# Shaping a minibinder against a universal stress protein

An exposed β-strand poses a two-part chemical problem. Its backbone needs hydrogen-bond partners in the proper register, while the side chains around it, some greasy and some charged, need neighbors of suitable size and polarity. The target here, a universal stress protein from Bacilli, offered such a strand near its C-terminus, flanked by a helix and the N-terminal tail.

Target sequence: MVETYKNIVVAVDFSEKAKIAFERGIHLAKLTGAQLHLVCVIDTHSFGSVEAYDLKYAKELKEKAIVQLEQYKNKAAQAGIENVQLVVEEGSPKVILTSLTEADLIIVGATGLNRAERFLLGSVSENVVRSSTCDVLVVR

Starting binder, 66 residues: MREEILEIAGEPVRAREVKTPGGYHAIYETDYFLYVVKDPEAGLSFADDELLRRLLAYLVERLRNQ

Every structure and binding effect described here was computed rather than measured.

At the start, binder residues 32–38 ran alongside target residues 135–140, joined by backbone hydrogen bonds. The binder's helix lay against target R24, L137 and V139, and binder E29 formed a salt bridge with target R140. Each mutant was made from the best design so far and compared with it. All changes were in the binder.

## 1. Mutant L34M/L51Y

L34M/L51Y left predicted binding essentially unchanged and was not kept. In the pairing strand, methionine preserved leucine's backbone bond and packing with target V138. In the helix, tyrosine rested on target V2, which leucine had only grazed, but binder R62 and L63 lost some packing.

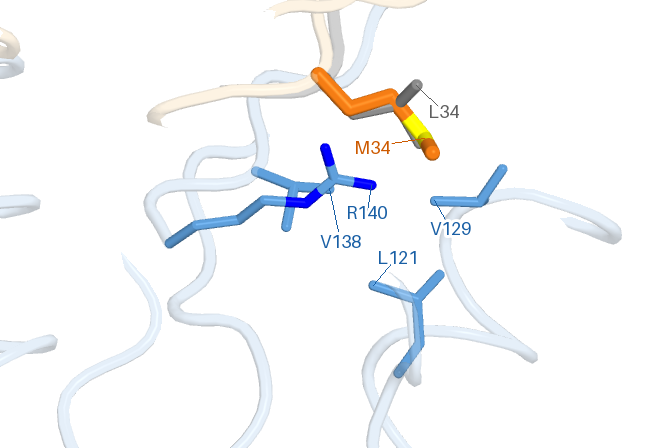
L34M near target V129 and V138, with the old side chain gray, the new one orange and target residues blue. The close-ups each come from a single predicted structure, whose polar contacts are dashed; the discussion ignores those that don't recur across predictions.

## 2. Mutant F33Q/D49R

F33Q/D49R was predicted to weaken binding and was dropped. Strand residue 33 still touched target L137 and gained a hydrogen bond to target R24, while loop residue 49 lost its bond to the backbone of target M1. A polar amide may cover leucine less well than an aromatic ring does, though either change could have been responsible.

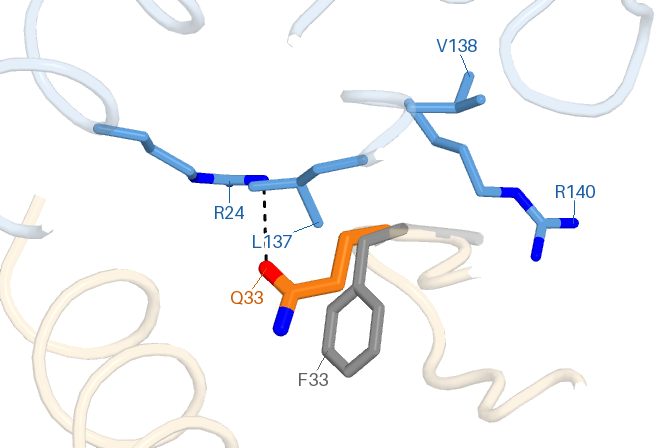
F33Q beside target R24 and L137.

## 3. Mutant Y35N/V36A

Y35N/V36A scored far below the starting design and was discarded. Binder Y35 had hydrogen-bonded to target Y5 and covered target L137, and binder V36 had paired with target V136. The mutant could not be placed reliably, so its contacts were unknown. Both replacements are smaller and poorer strand formers, which may have undermined the pairing.

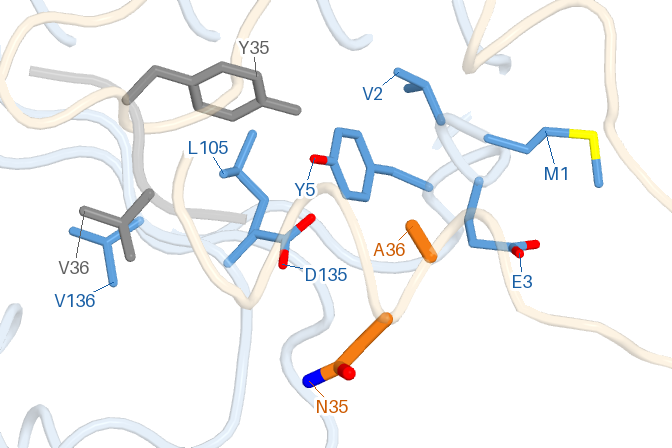
Y35N/V36A laid onto the earlier design's pose, near target Y5, D135 and V136.

## 4. Mutant D31N/R62F

With D31N/R62F, predicted binding held steady, and the starting design stayed. Binder N31, in a loop, reached target L113 and bonded through its backbone to target R140, while helix residue 62 exchanged target R24 for H27. Binder E29 and T30 let go of target R140, so gains and losses may have cancelled.

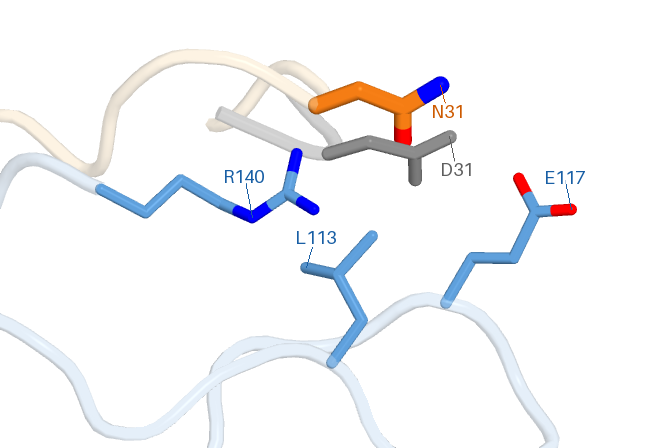
D31N among target L113, E117 and R140.

## 5. Mutant L34G/Q66G

L34G/Q66G was far less likely to bind, by the model, and was rejected. Binder L34 had paired with and leaned on target V138, while the terminal Q66 had touched target I20 and R140. No dependable binding mode emerged. Glycine removes side-chain packing and loosens the backbone, a plausible cost in mid-strand, although neither change was tested alone.

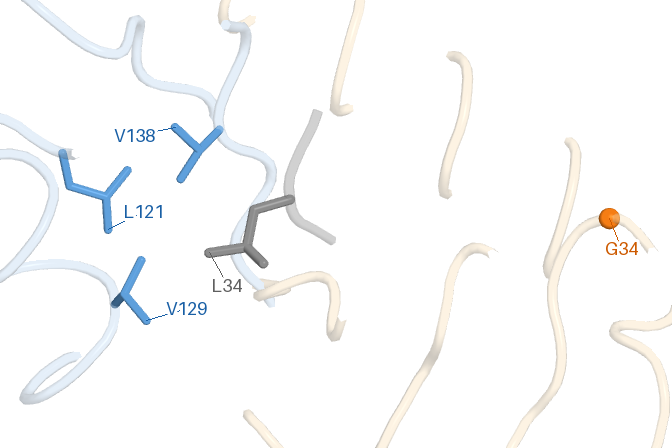
L34G superimposed on the earlier design's pose, near target L121, V129 and V138.

## 6. Mutant Y32G/D49E

Y32G/D49E scored level with the starting design and was set aside. Even as glycine, loop residue 32 kept its backbone bond to target R140. Binder E49 lost the bond to target M1, and the binder helix traded contacts with target R24 and V139 for L28 and L31. This tolerance at position 49 cast suspicion on F33Q in mutant 2.

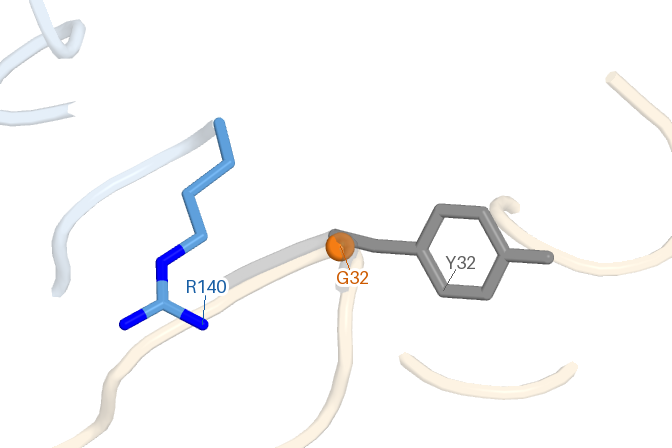
Y32G next to target R140.

## 7. Mutant F33P/L63A

F33P/L63A sharply reduced predicted binding and was discarded. Binder F33 had covered target L137, and binder L63 had met target R24 and V139, but the mutant's placement was too uncertain to interpret. Proline lacks an amide hydrogen and distorts strands, making it the likelier cause.

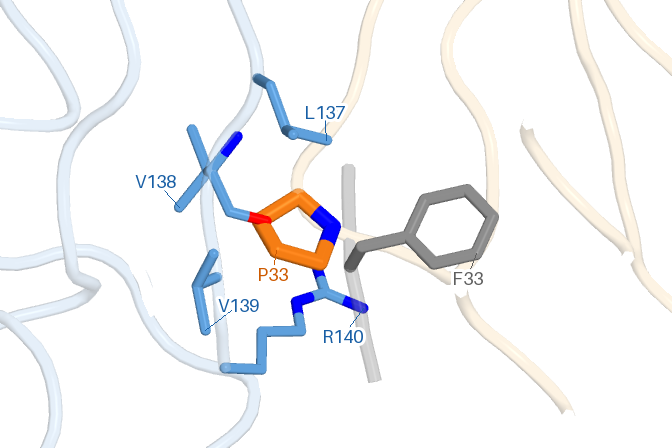
F33P overlaid on the earlier design's pose, along target residues L137 to R140.

## 8. Mutant L55V

L55V was predicted to strengthen binding and became the best design so far. Leucine at this helix position had only brushed target L28 and L31, whereas valine settled against L28. Binder E50, L51 and R54 also gained packing on target V2, Y5 and L31, respectively. The shorter side chain probably let the helix sit more snugly on this largely hydrophobic patch.

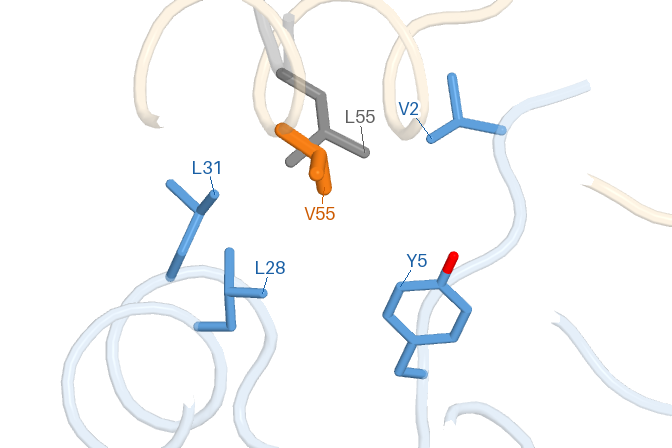
L55V facing target L28 and L31.

## 9. Mutant F33V/L51I

F33V/L51I scored below the new best design and was dropped. Valine scarcely reached target L137, and isoleucine gave up leucine's packing on target T4 and Y5. Both replacements were hydrophobic, so the loss probably reflected reach and shape.

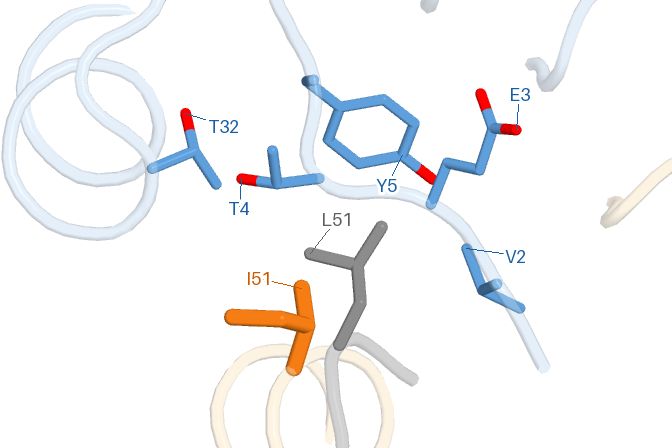
L51I near target T4, Y5 and T32.

## 10. Mutant E7V/Y35F

E7V/Y35F made no clear difference to predicted binding and was not kept. Position 7, in the first strand, had no stable target contact before or after. Binder F35 still covered target L137 but lacked the hydroxyl that had bonded to target Y5, suggesting that this bond was dispensable.

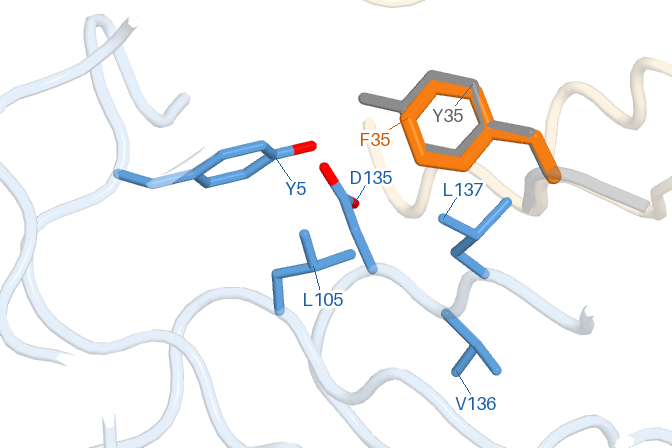
Y35F beside target Y5 and L137.

## 11. Mutant G22N/Y35L

G22N/Y35L scored alongside the best design so far, which stayed in place. Loop residue 22 remained off the interface. Leucine at 35 lost the bond to target Y5 yet stayed on target L137, so nonpolar bulk seemed sufficient there even without a ring.

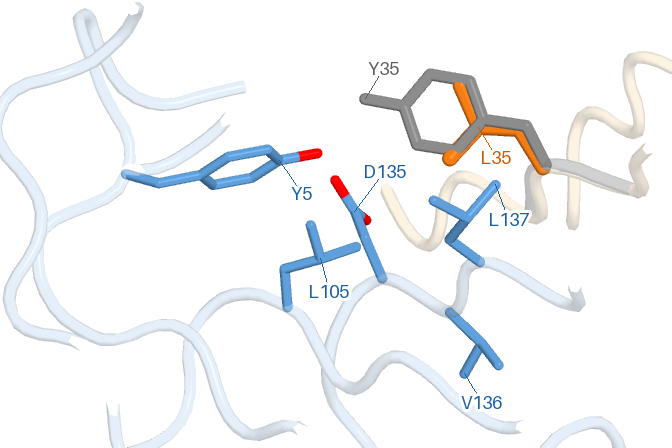
Y35L with target Y5, L105 and L137.

## 12. Mutant E29I/L51F

E29I/L51F was about as likely to bind as its parent, by the model, and was passed over. Binder F51 spread across target residues 2–5 and T32. However, strand residue 29 lost its salt bridge to target R140, and binder T30 and Y32 lost their backbone bonds to it. Extra packing at one end may have offset losses at the other.

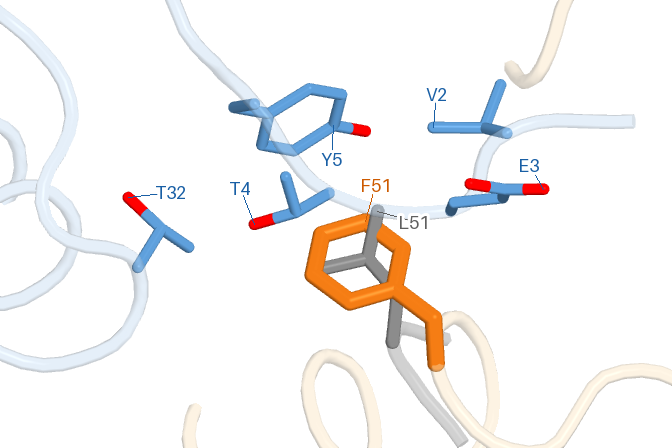
L51F by target V2, T4, Y5 and T32.

## 13. Mutant Y32H/E50A

Y32H/E50A left predicted binding where it was, and neither change was retained. Histidine preserved the backbone bond to target R140. Alanine removed the contact between helix residue 50 and target V2, which apparently mattered little.

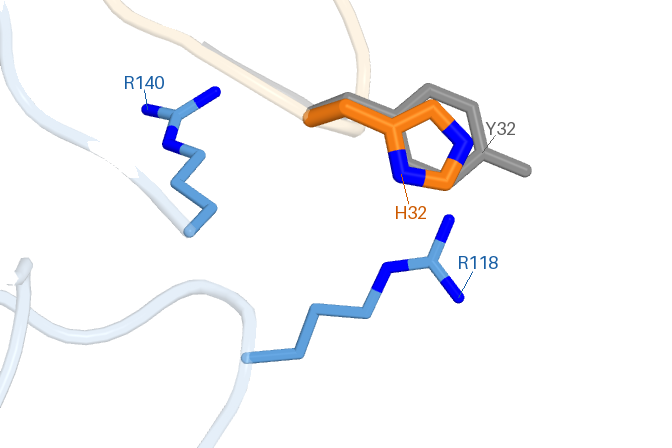
Y32H near target R118 and R140.

## 14. Mutant Y32N/L63A

Y32N/L63A improved predicted binding, and both changes joined L55V. Binder N32 held the backbone bond to target R140 and added a hydrogen bond to target R118. Helix residue L63 had by then no persistent target contact, and alanine only skimmed target R24. Either the new bond or reduced bulk on the helix could have helped.

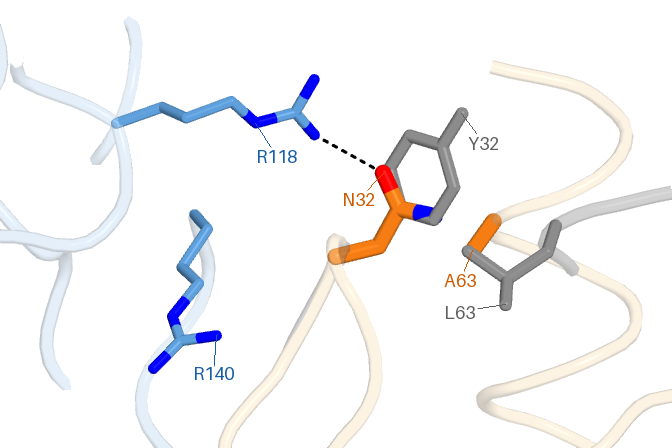
Y32N/L63A, shown with target R118 and R140.

## 15. Mutant T20L/R62A

T20L/R62A scored above the best design so far and was carried forward. Binder R62 had formed a salt bridge with target E23 but also held its positive charge near target R24. Alanine kept the packing on R24 without that repulsion, a plausible source of the gain, and binder Q66 regained target I20. Loop residue L20 made only glancing contact with target V129, though it may have contributed.

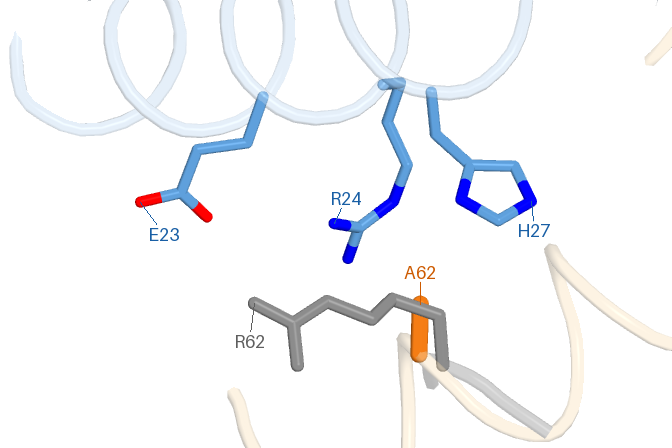
R62A opposite target E23, R24 and H27.

## 16. Mutant N32Y

The reversion N32Y left predicted binding about the same, so asparagine stayed. Both residues made the backbone bond to target R140, and the bond to target R118 had already disappeared. This indifference suggested that L63A had mattered more in mutant 14, although the background now differed.

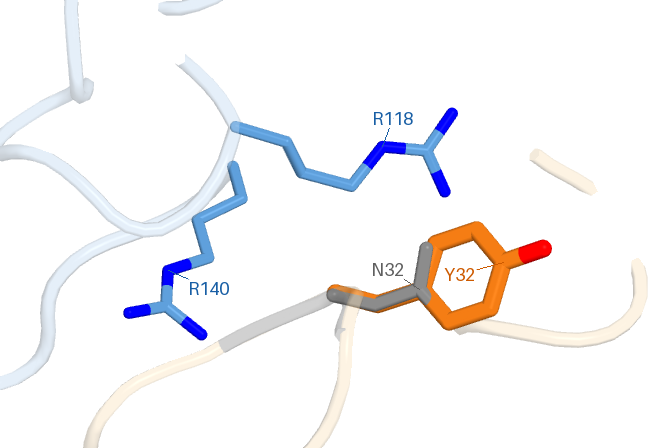
N32Y beside target R118 and R140.

## 17. Mutant L34V/Y35L

L34V/Y35L scored on a par with the best design so far and was not adopted. Valine, a good strand former, kept the backbone bond to target V138 but lost the packing there, while binder V36 picked up target V129. Binder L35 again covered target L137 without bonding to target Y5.

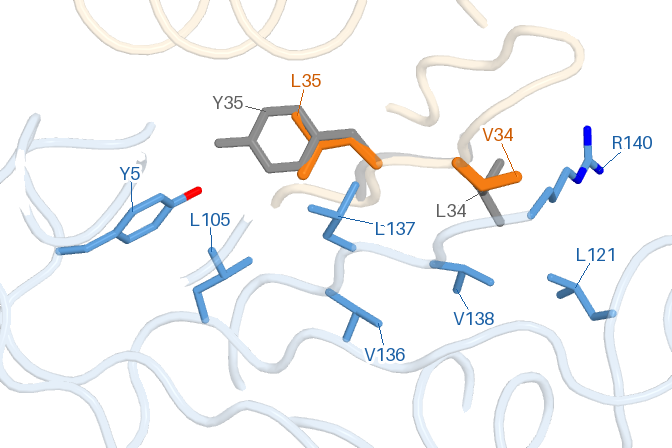
L34V/Y35L near target Y5, L137 and V138.

## 18. Mutant Y35F/L51S

For Y35F/L51S, predicted binding was effectively unchanged, and the mutant was set aside. Binder F35 kept target L137 but not the bond to Y5, and serine surrendered most of leucine's contact with target V2 and L31. New hydrogen bonds from binder S45 to target T4 and D135 may have compensated.

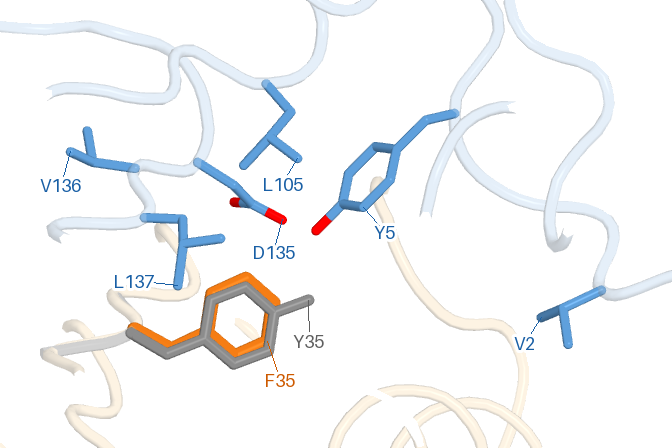
Y35F among target Y5, D135 and L137.

## 19. Mutant L20M/A62F

L20M/A62F was predicted to weaken binding greatly and was rejected. Methionine lost the faint contact with target V129. Phenylalanine touched target E23, R24 and H27, where alanine had met only R24, but binder Y58 lost target R24 and binder Q66 lost both I20 and R24. The ring may have displaced its neighbors. It had been tolerated in place of another bulky residue in mutant 4, consistent with an advantage for alanine, though L20M could have shared the blame.

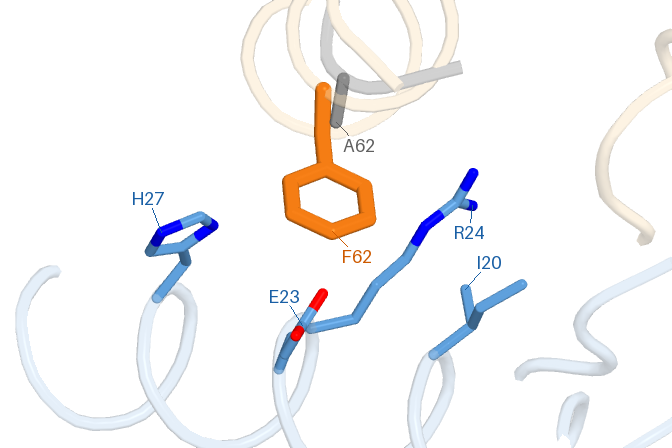
A62F by target I20, E23, R24 and H27.

## What the predictions favored

The best design overall was mutant 15, carrying T20L/Y32N/L55V/R62A/L63A. It scored far above the start, and its interface was modelled with confidence.

Final sequence: MREEILEIAGEPVRAREVKLPGGYHAIYETDNFLYVVKDPEAGLSFADDELLRRVLAYLVEAARNQ

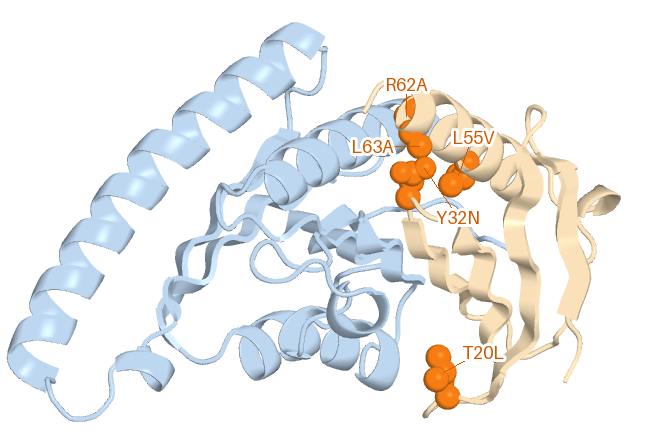
The final complex, with the target pale blue, the binder pale orange and side chains that differ from the start as orange spheres.

The predictions favored an intact binder strand, with positions 32, 34, 36 and 38 bonding through their backbones to target R140, V138, V136 and D135. Target L137 was covered by binder F33, L59 and a sizeable hydrophobic residue at 35, where tyrosine, phenylalanine and leucine all served. Position 34 accepted leucine, methionine or valine, and position 32 accepted every side chain tried.

On the binder helix, the predictions favored compact nonpolar residues: valine at 55 against target L28, and alanines at 62 and 63 near target R24. Among these changes, only L55V was tested alone.

The features to avoid, all inferred from paired changes, were glycine, proline or other poor strand formers at binder positions 33–36, a smaller or polar residue at 33, and bulk or positive charge at 62, opposite target R24.